A leucine on one of the target's helices sits in the middle of this site, beside an exposed β-strand edge. The target is a UBC core domain-containing protein from Bilateria, and its partner is an 83-residue minibinder. All structures and outcomes here come from computer prediction, not from experiment.

Target sequence: VKEDRNPEIFTPETIYENRIYSLKIECGPKYPEAPPFVRFVTKINMNGVNSSNGVVDPRAISVLAKWQNSYSIKVVLQELRRLMMSKENMKLPQPPEGQCYSN

Starting binder: SRRLERLIERVKERLRERGMDPSRLSPEEEANIREAIELYLEKGQTIVWVDPDRGRPMMGPPDMKHTPRNIRIGQAIMAVVFQ

The two are predicted to dock like this:
């Protein structure tokens, strides 16, 4: 067996590589009749997120754009995670880990 | 504050059901639970952390450290508050 000279084969790491993203979610007085306001605190390059302030554009996220009063923050977070893992978003260059938007 | 105390107790029950003894929570861990719920109840604000690779979000106060115990606590808070 001639495997001693080969380094272990590593699969490519995901662009997120176990990074933890912080979000601030504001459930105004009309929640859950109205969608929450959602903003990333941790910088992210992602479709539907304003690169200058981290605000999630409600028109770009289907759960927010087609809000139903039976939804909660859990559904919003599930959709955000799905979009973060999408092909288009995983190919985007990301800011250095741990940078935050200034507020 | 009566609603706050009920939610705190429900978080402790969920932690117990998942194998974490609430009687052994540190004062800091108890404060994290209280502060997270207070932010939501009083200001409508929720600080959430997401690990896209693992998919189980957690909530807590802004300064909460992400120790394995605090991650489990934060997930329990999220599950109780946003069932």
């Amino acid at each position: 067996v001639k495997e001693d000279r080969n380094p272990e084969i590593f699969t490519p790491e995901t662009i997120y590589e176990n990074r933890i993203y912080s979000l601030k979610i504001e459930c105004g007085p009309k929640y859950p009749e109205a969608p929450p306001f959602v903003r990333f605190v941790t910088k992210i390059n992602m479709n539907g997120v304003n690169s200058s302030n981290g605000v999630v554009d409600p028109r770009a996220i289907s759960v927010l754009a087609k809000w139903q009063n039976s939804y909660s923050i859990k559904v919003v977070l599930q959709e955000l995670r799905r979009l973060m893992m999408s092909k288009e978003n995983m190919k985007l260059p990301q800011p250095p880990e741990g940078q935050c938007y200034s507020n | 504050s009566r609603r706050l105390e009920r939610l705190i107790e429900r978080v402790k029950e969920r932690l117990r059901e998942r194998g974490m003894d609430p009687s052994r929570l540190s004062p800091e861990e108890e404060a994290n639970i209280r502060e997270a719920i207070e932010l939501y109840l009083e200001k409508g604000q929720t600080i959430v952390w997401v690990d896209p690779d693992r998919g189980r979000p957690m909530m807590g106060p802004p300064d909460m450290k992400h120790t394995p115990r605090n991650i489990r606590i934060g997930q329990a808070i999220m599950a109780v508050v946003f069932q």

That leucine is target L77. The binder's first strand and the preceding loop pair with the backbone of target Y21, L23, I25 and C27, while its third helix rests against target I73, K74 and L77. All mutations are in the binder, each design building on the best design so far.

## Design 1: T46A

T46, in the first strand, makes a backbone hydrogen bond with target I25. With alanine, predicted binding is greatly improved, and T46A is carried forward. The bond remains, and binder V48 and V50 gain packing against target L23 and Y21, respectively. Removing a hydroxyl from cramped, nonpolar surroundings may let the strand settle.

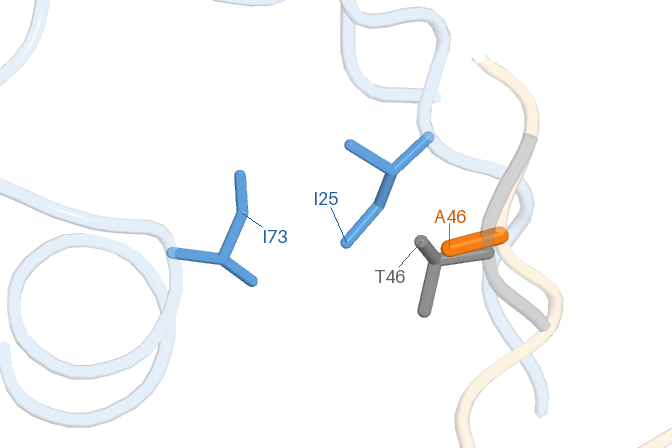
T46A near target I25 and I73, with the old side chain gray, the new one orange and target residues blue. These views use one predicted model apiece and draw its polar contacts as dashes; the text goes by what most predictions agree on, which may be fewer bonds.

## Design 2: G44P

G44, in the loop before that strand, bonds to the backbone of target C27. Proline is strongly disfavored by the calculation. The bond survives, but binder Y40 leaves target C27, and the packing just gained by binder V48 and V50 disappears. The rigid ring probably distorts the approach to the strand.

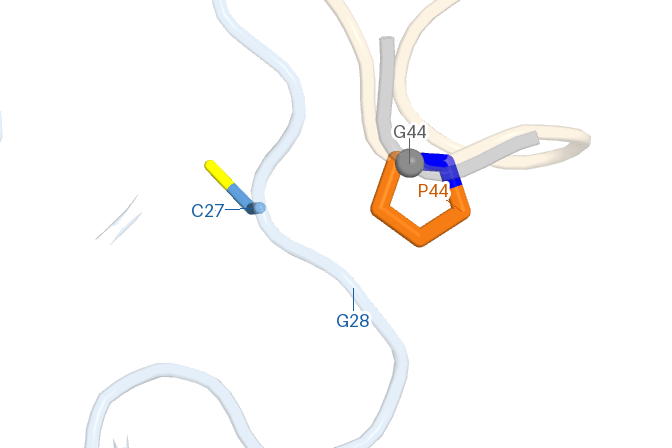
G44P beside target C27 and G28.

## Design 3: V50I and A79D

V50 packs against target Y21, L23 and L77, while A79, in the third helix, has no lasting contact. The modelled interface improves, and both mutations are kept. I50 still meets target L23 and L77, and D79 forms a salt bridge with target K74. Charge pairing, fuller hydrophobic packing or both could be responsible.

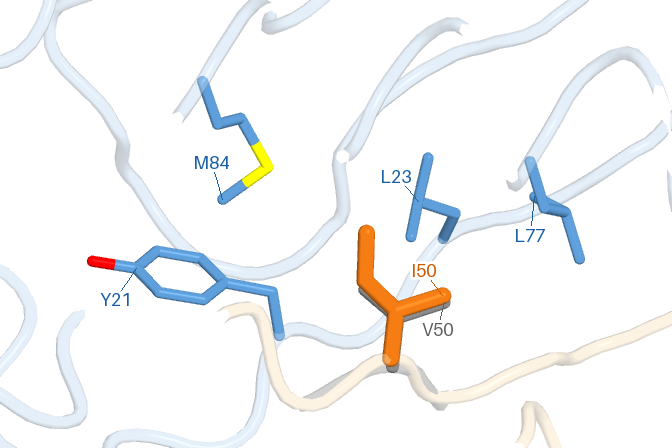
V50I among target Y21, L23, L77 and M84.

## Design 4: Q45K and I50Y

In the first strand, Q45 lies against target K24 and E26, and I50 against target L23 and L77. This design is much less likely to bind, by the model. K45 retains only target E26, and Y50 trades target L23 for R81 and a hydrogen bond to the L77 backbone. Tyrosine may be too bulky, or lysine may be repelled by target K24.

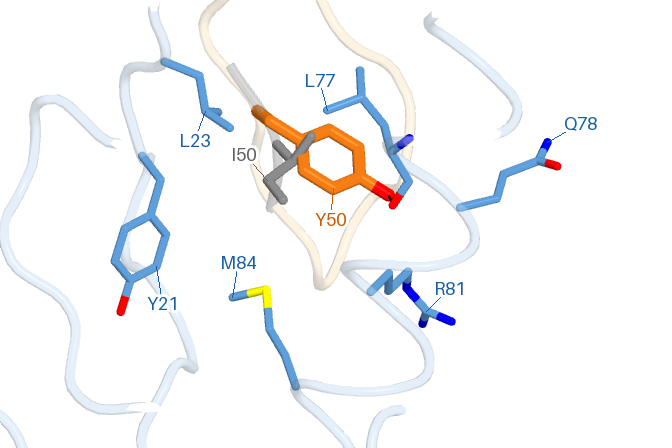
I50Y with target Y21, L23, L77 and R81.

## Design 5: W49T

W49, in the first strand, covers target I20 and S22. Threonine leaves predicted binding essentially unchanged and is not adopted. It touches the same residues, and binder H66 now reaches target I20, so the large ring seems dispensable.

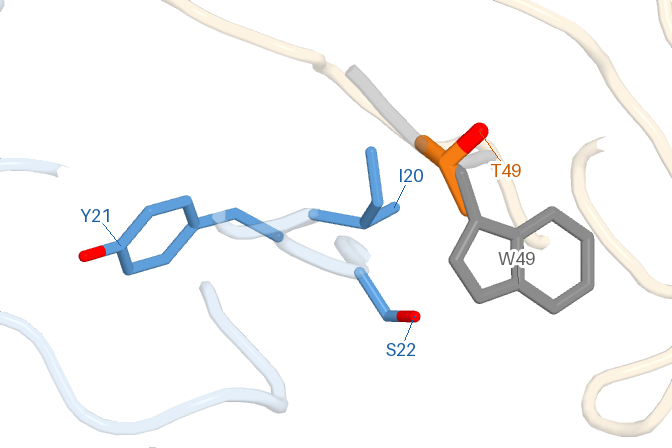
W49T opposite target I20, Y21 and S22.

## Design 6: A46Q and F82W

A46 pairs with target I25, while F82, in the third helix, contacts target C27 and I73 and bonds through its backbone to target S72. The modelled interface deteriorates sharply. Q46 keeps its pairing, but W82 shifts to target I73, K74 and L77, and the first strand loses packing. Either larger side chain could be crowding the interface.

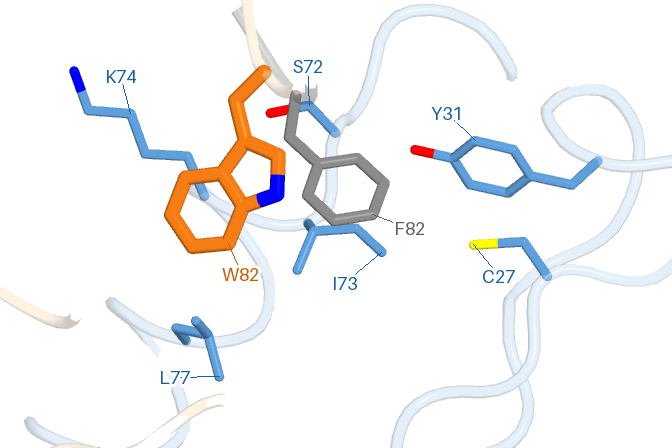
F82W with target C27, S72, I73, K74 and L77.

## Design 7: G44N and V48H

G44 bonds to target C27, and V48, in mid-strand, nestles among target L23, I25 and L77. Predicted binding is greatly reduced. N44 adds a hydrogen bond to target C27, while H48 exchanges packing on target L23 for I73. Burying a polar ring, losing glycine's flexibility or both may outweigh the added bond.

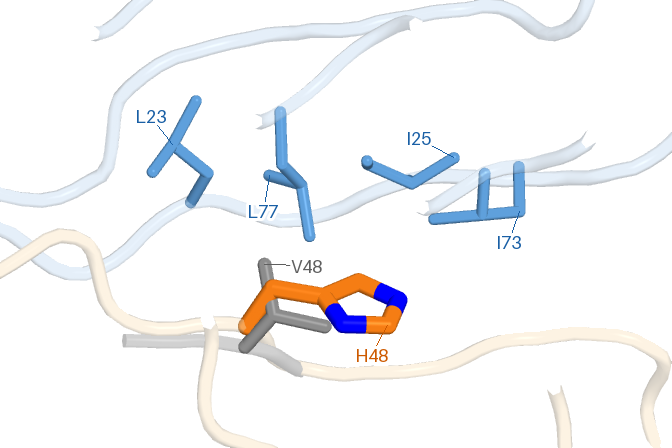
V48H among target L23, I25, I73 and L77.

## Design 8: I47Y

I47, in the first strand, leans on target K24. The calculation has no clear preference for tyrosine, so isoleucine stays. Y47 meets the same lysine, suggesting that this side of the strand has room to spare.

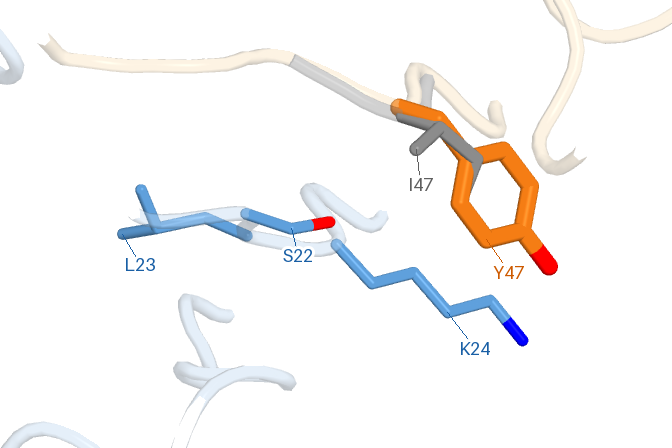
I47Y alongside target S22, L23 and K24.

## Design 9: M78R

M78, in the third helix, lies across target I73, K74 and L77. Arginine is disfavored by the calculation. It finds no stable contact, and the salt bridge from binder D79 to target K74 is lost. A positive charge probably suits neither the hydrophobic patch nor the nearby lysine.

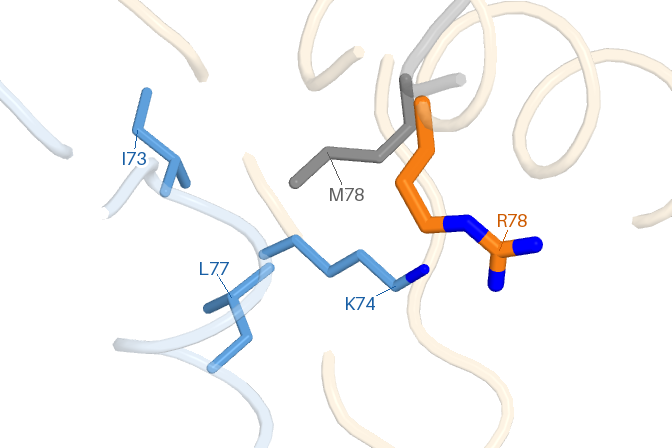
M78R near target I73, K74 and L77.

## Design 10: W49A and F82Y

W49 rests on target I20 and S22, and F82 on target C27 and I73. By the model, the pair makes binding far less likely. A49 only grazes the target, and Y82 keeps just target I73. Since threonine is tolerated at binder position 49, the tyrosine hydroxyl is a plausible cause, though alanine may simply be too small.

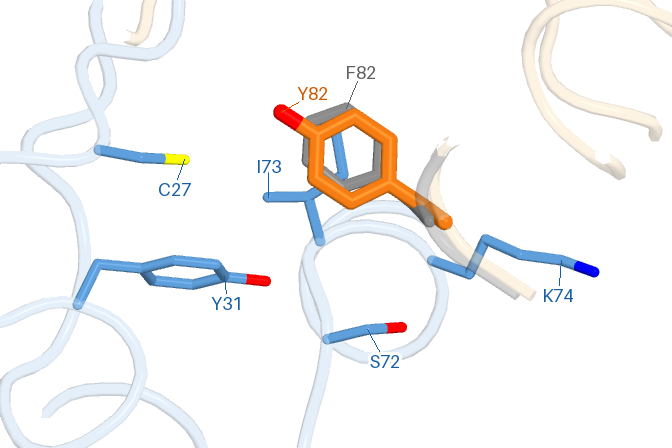
F82Y with target C27, Y31, S72 and I73.

## Design 11: A46V and D53G

A46 pairs with target I25, and D53, in the loop after the strand, hydrogen-bonds to target T14 and N18. Predicted binding is about the same, and neither mutation is kept. V46 adds contact with target I73, while G53 loses both bonds. Those bonds may matter little, or the two effects may cancel.

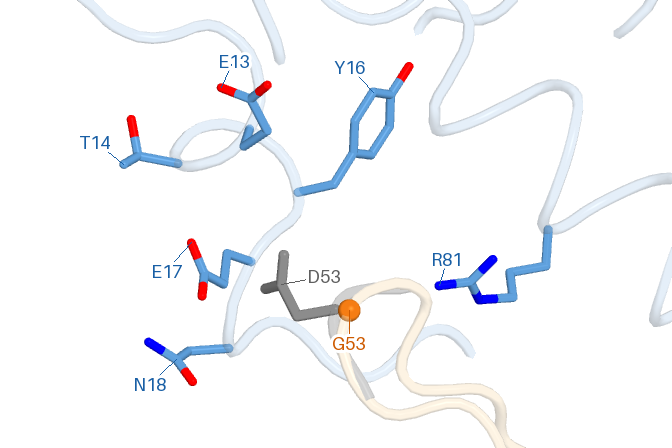
D53G near target T14, Y16, N18 and R81.

## Design 12: A46W and V48E

Both positions pair with the target's strand, and V48 also packs against target L23, I25 and L77. The calculation heavily disfavors this design. The model cannot place the binder reliably, so there are no contacts to interpret. An oversized ring and a buried charge are both plausible causes.

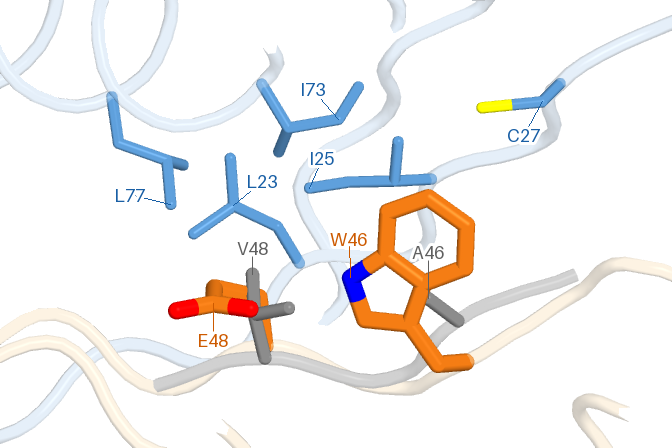
V48E and A46W with target L23, I25, C27, I73 and L77.

## Design 13: Y40F and M78L

Y40, in the second helix, touches target C27, and M78 spans target I73, K74 and L77. The modelled interface is comparable in quality, and the best design so far stands. F40 still meets target C27, while L78 touches only target K74. Keeping both side chains nonpolar may be enough.

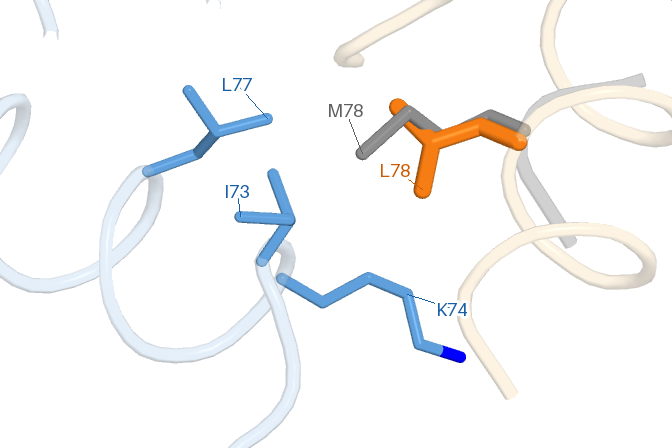
M78L facing target I73, K74 and L77.

## Design 14: A46L and I50A

A46 bonds to the backbone of target I25, and I50 sits against target L23 and L77. Predicted binding is sharply reduced. L46 gains packing on target I25, but A50 keeps only its backbone bond to target Y21. A cavity at binder position 50, crowding at 46 or both could explain the loss.

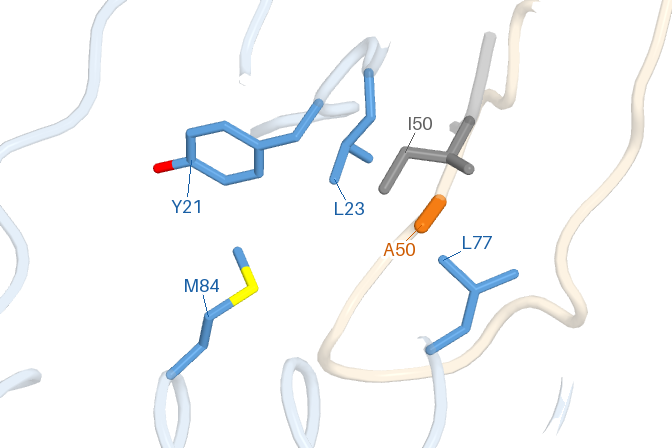
I50A among target Y21, L23, L77 and M84.

## Design 15: Q45G and D51Y

At opposite ends of the first strand, Q45 contacts target K24 and E26, and D51 contacts target I20. The modelled interface deteriorates. G45 merely brushes target I25, while Y51 stays on target I20 and adds a backbone bond to target R81. Glycine may loosen the strand, although its effect cannot be separated from tyrosine's.

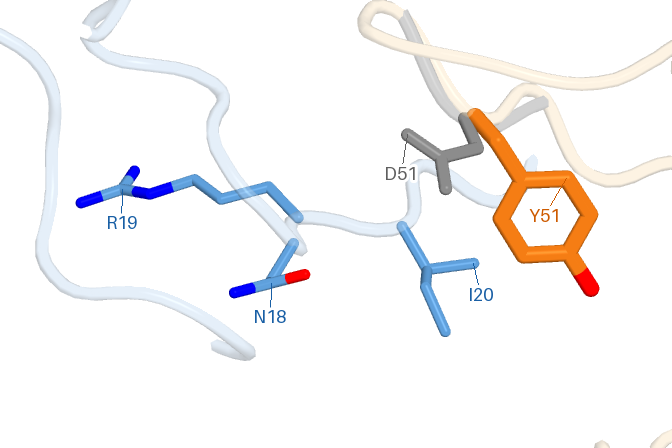
D51Y beside target N18, R19 and I20.

## Design 16: D53I and P57L

D53 hydrogen-bonds to target T14 and N18, and P57, in the second strand, touches target L77. This design is more likely to bind, by the model, and both mutations are kept. I53 packs against target P12 and Y16, and L57 reaches target L77 and Q78. Broader nonpolar contact at either position may more than repay the lost bonds.

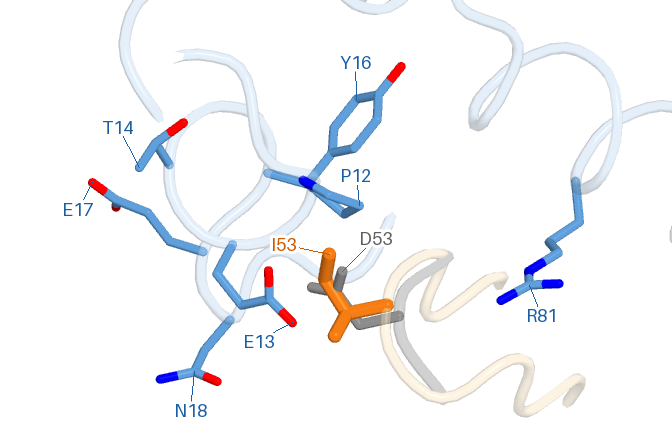
D53I with target P12, T14, Y16 and N18.

## What the predictions favor

Design 16 is the best overall. It carries T46A, V50I, D53I, P57L and A79D, and its predicted binding is greatly improved over the start.

Final binder: SRRLERLIERVKERLRERGMDPSRLSPEEEANIREAIELYLEKGQAIVWIDPIRGRLMMGPPDMKHTPRNIRIGQAIMDVVFQ

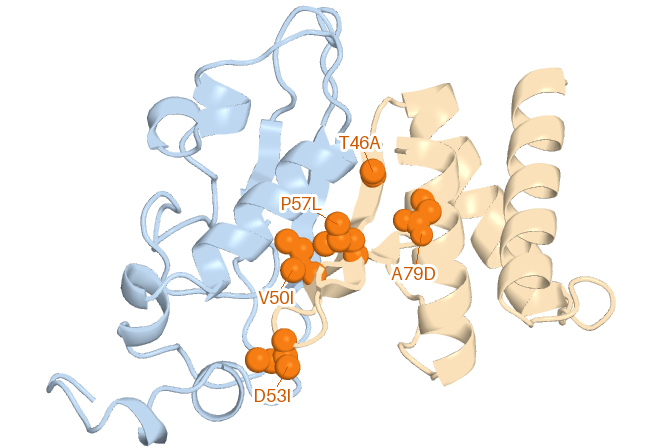
The final complex, with the target pale blue, the binder pale orange and side chains that differ from the start as orange spheres.

The predictions favor a binder whose positions 44, 46, 48 and 50 pair with the backbone of target C27, I25, L23 and Y21. Within that stretch they prefer glycine at 44, a small nonpolar residue at 46, and branched hydrophobic residues at 48 and 50 against target L23 and L77. Binder positions 47 and 49 are more permissive.

Around this core, the favored binder has a nonpolar residue at 78, phenylalanine at 82 against target I73, aspartate at 79 opposite target K74, and aliphatic side chains at 53 and 57. The model disfavors proline at binder position 44 and arginine at 78. Paired mutations, which leave individual effects uncertain, also argue against bulk at 46, polar or charged groups at 48, tyrosine or alanine at 50, and larger aromatics at 82.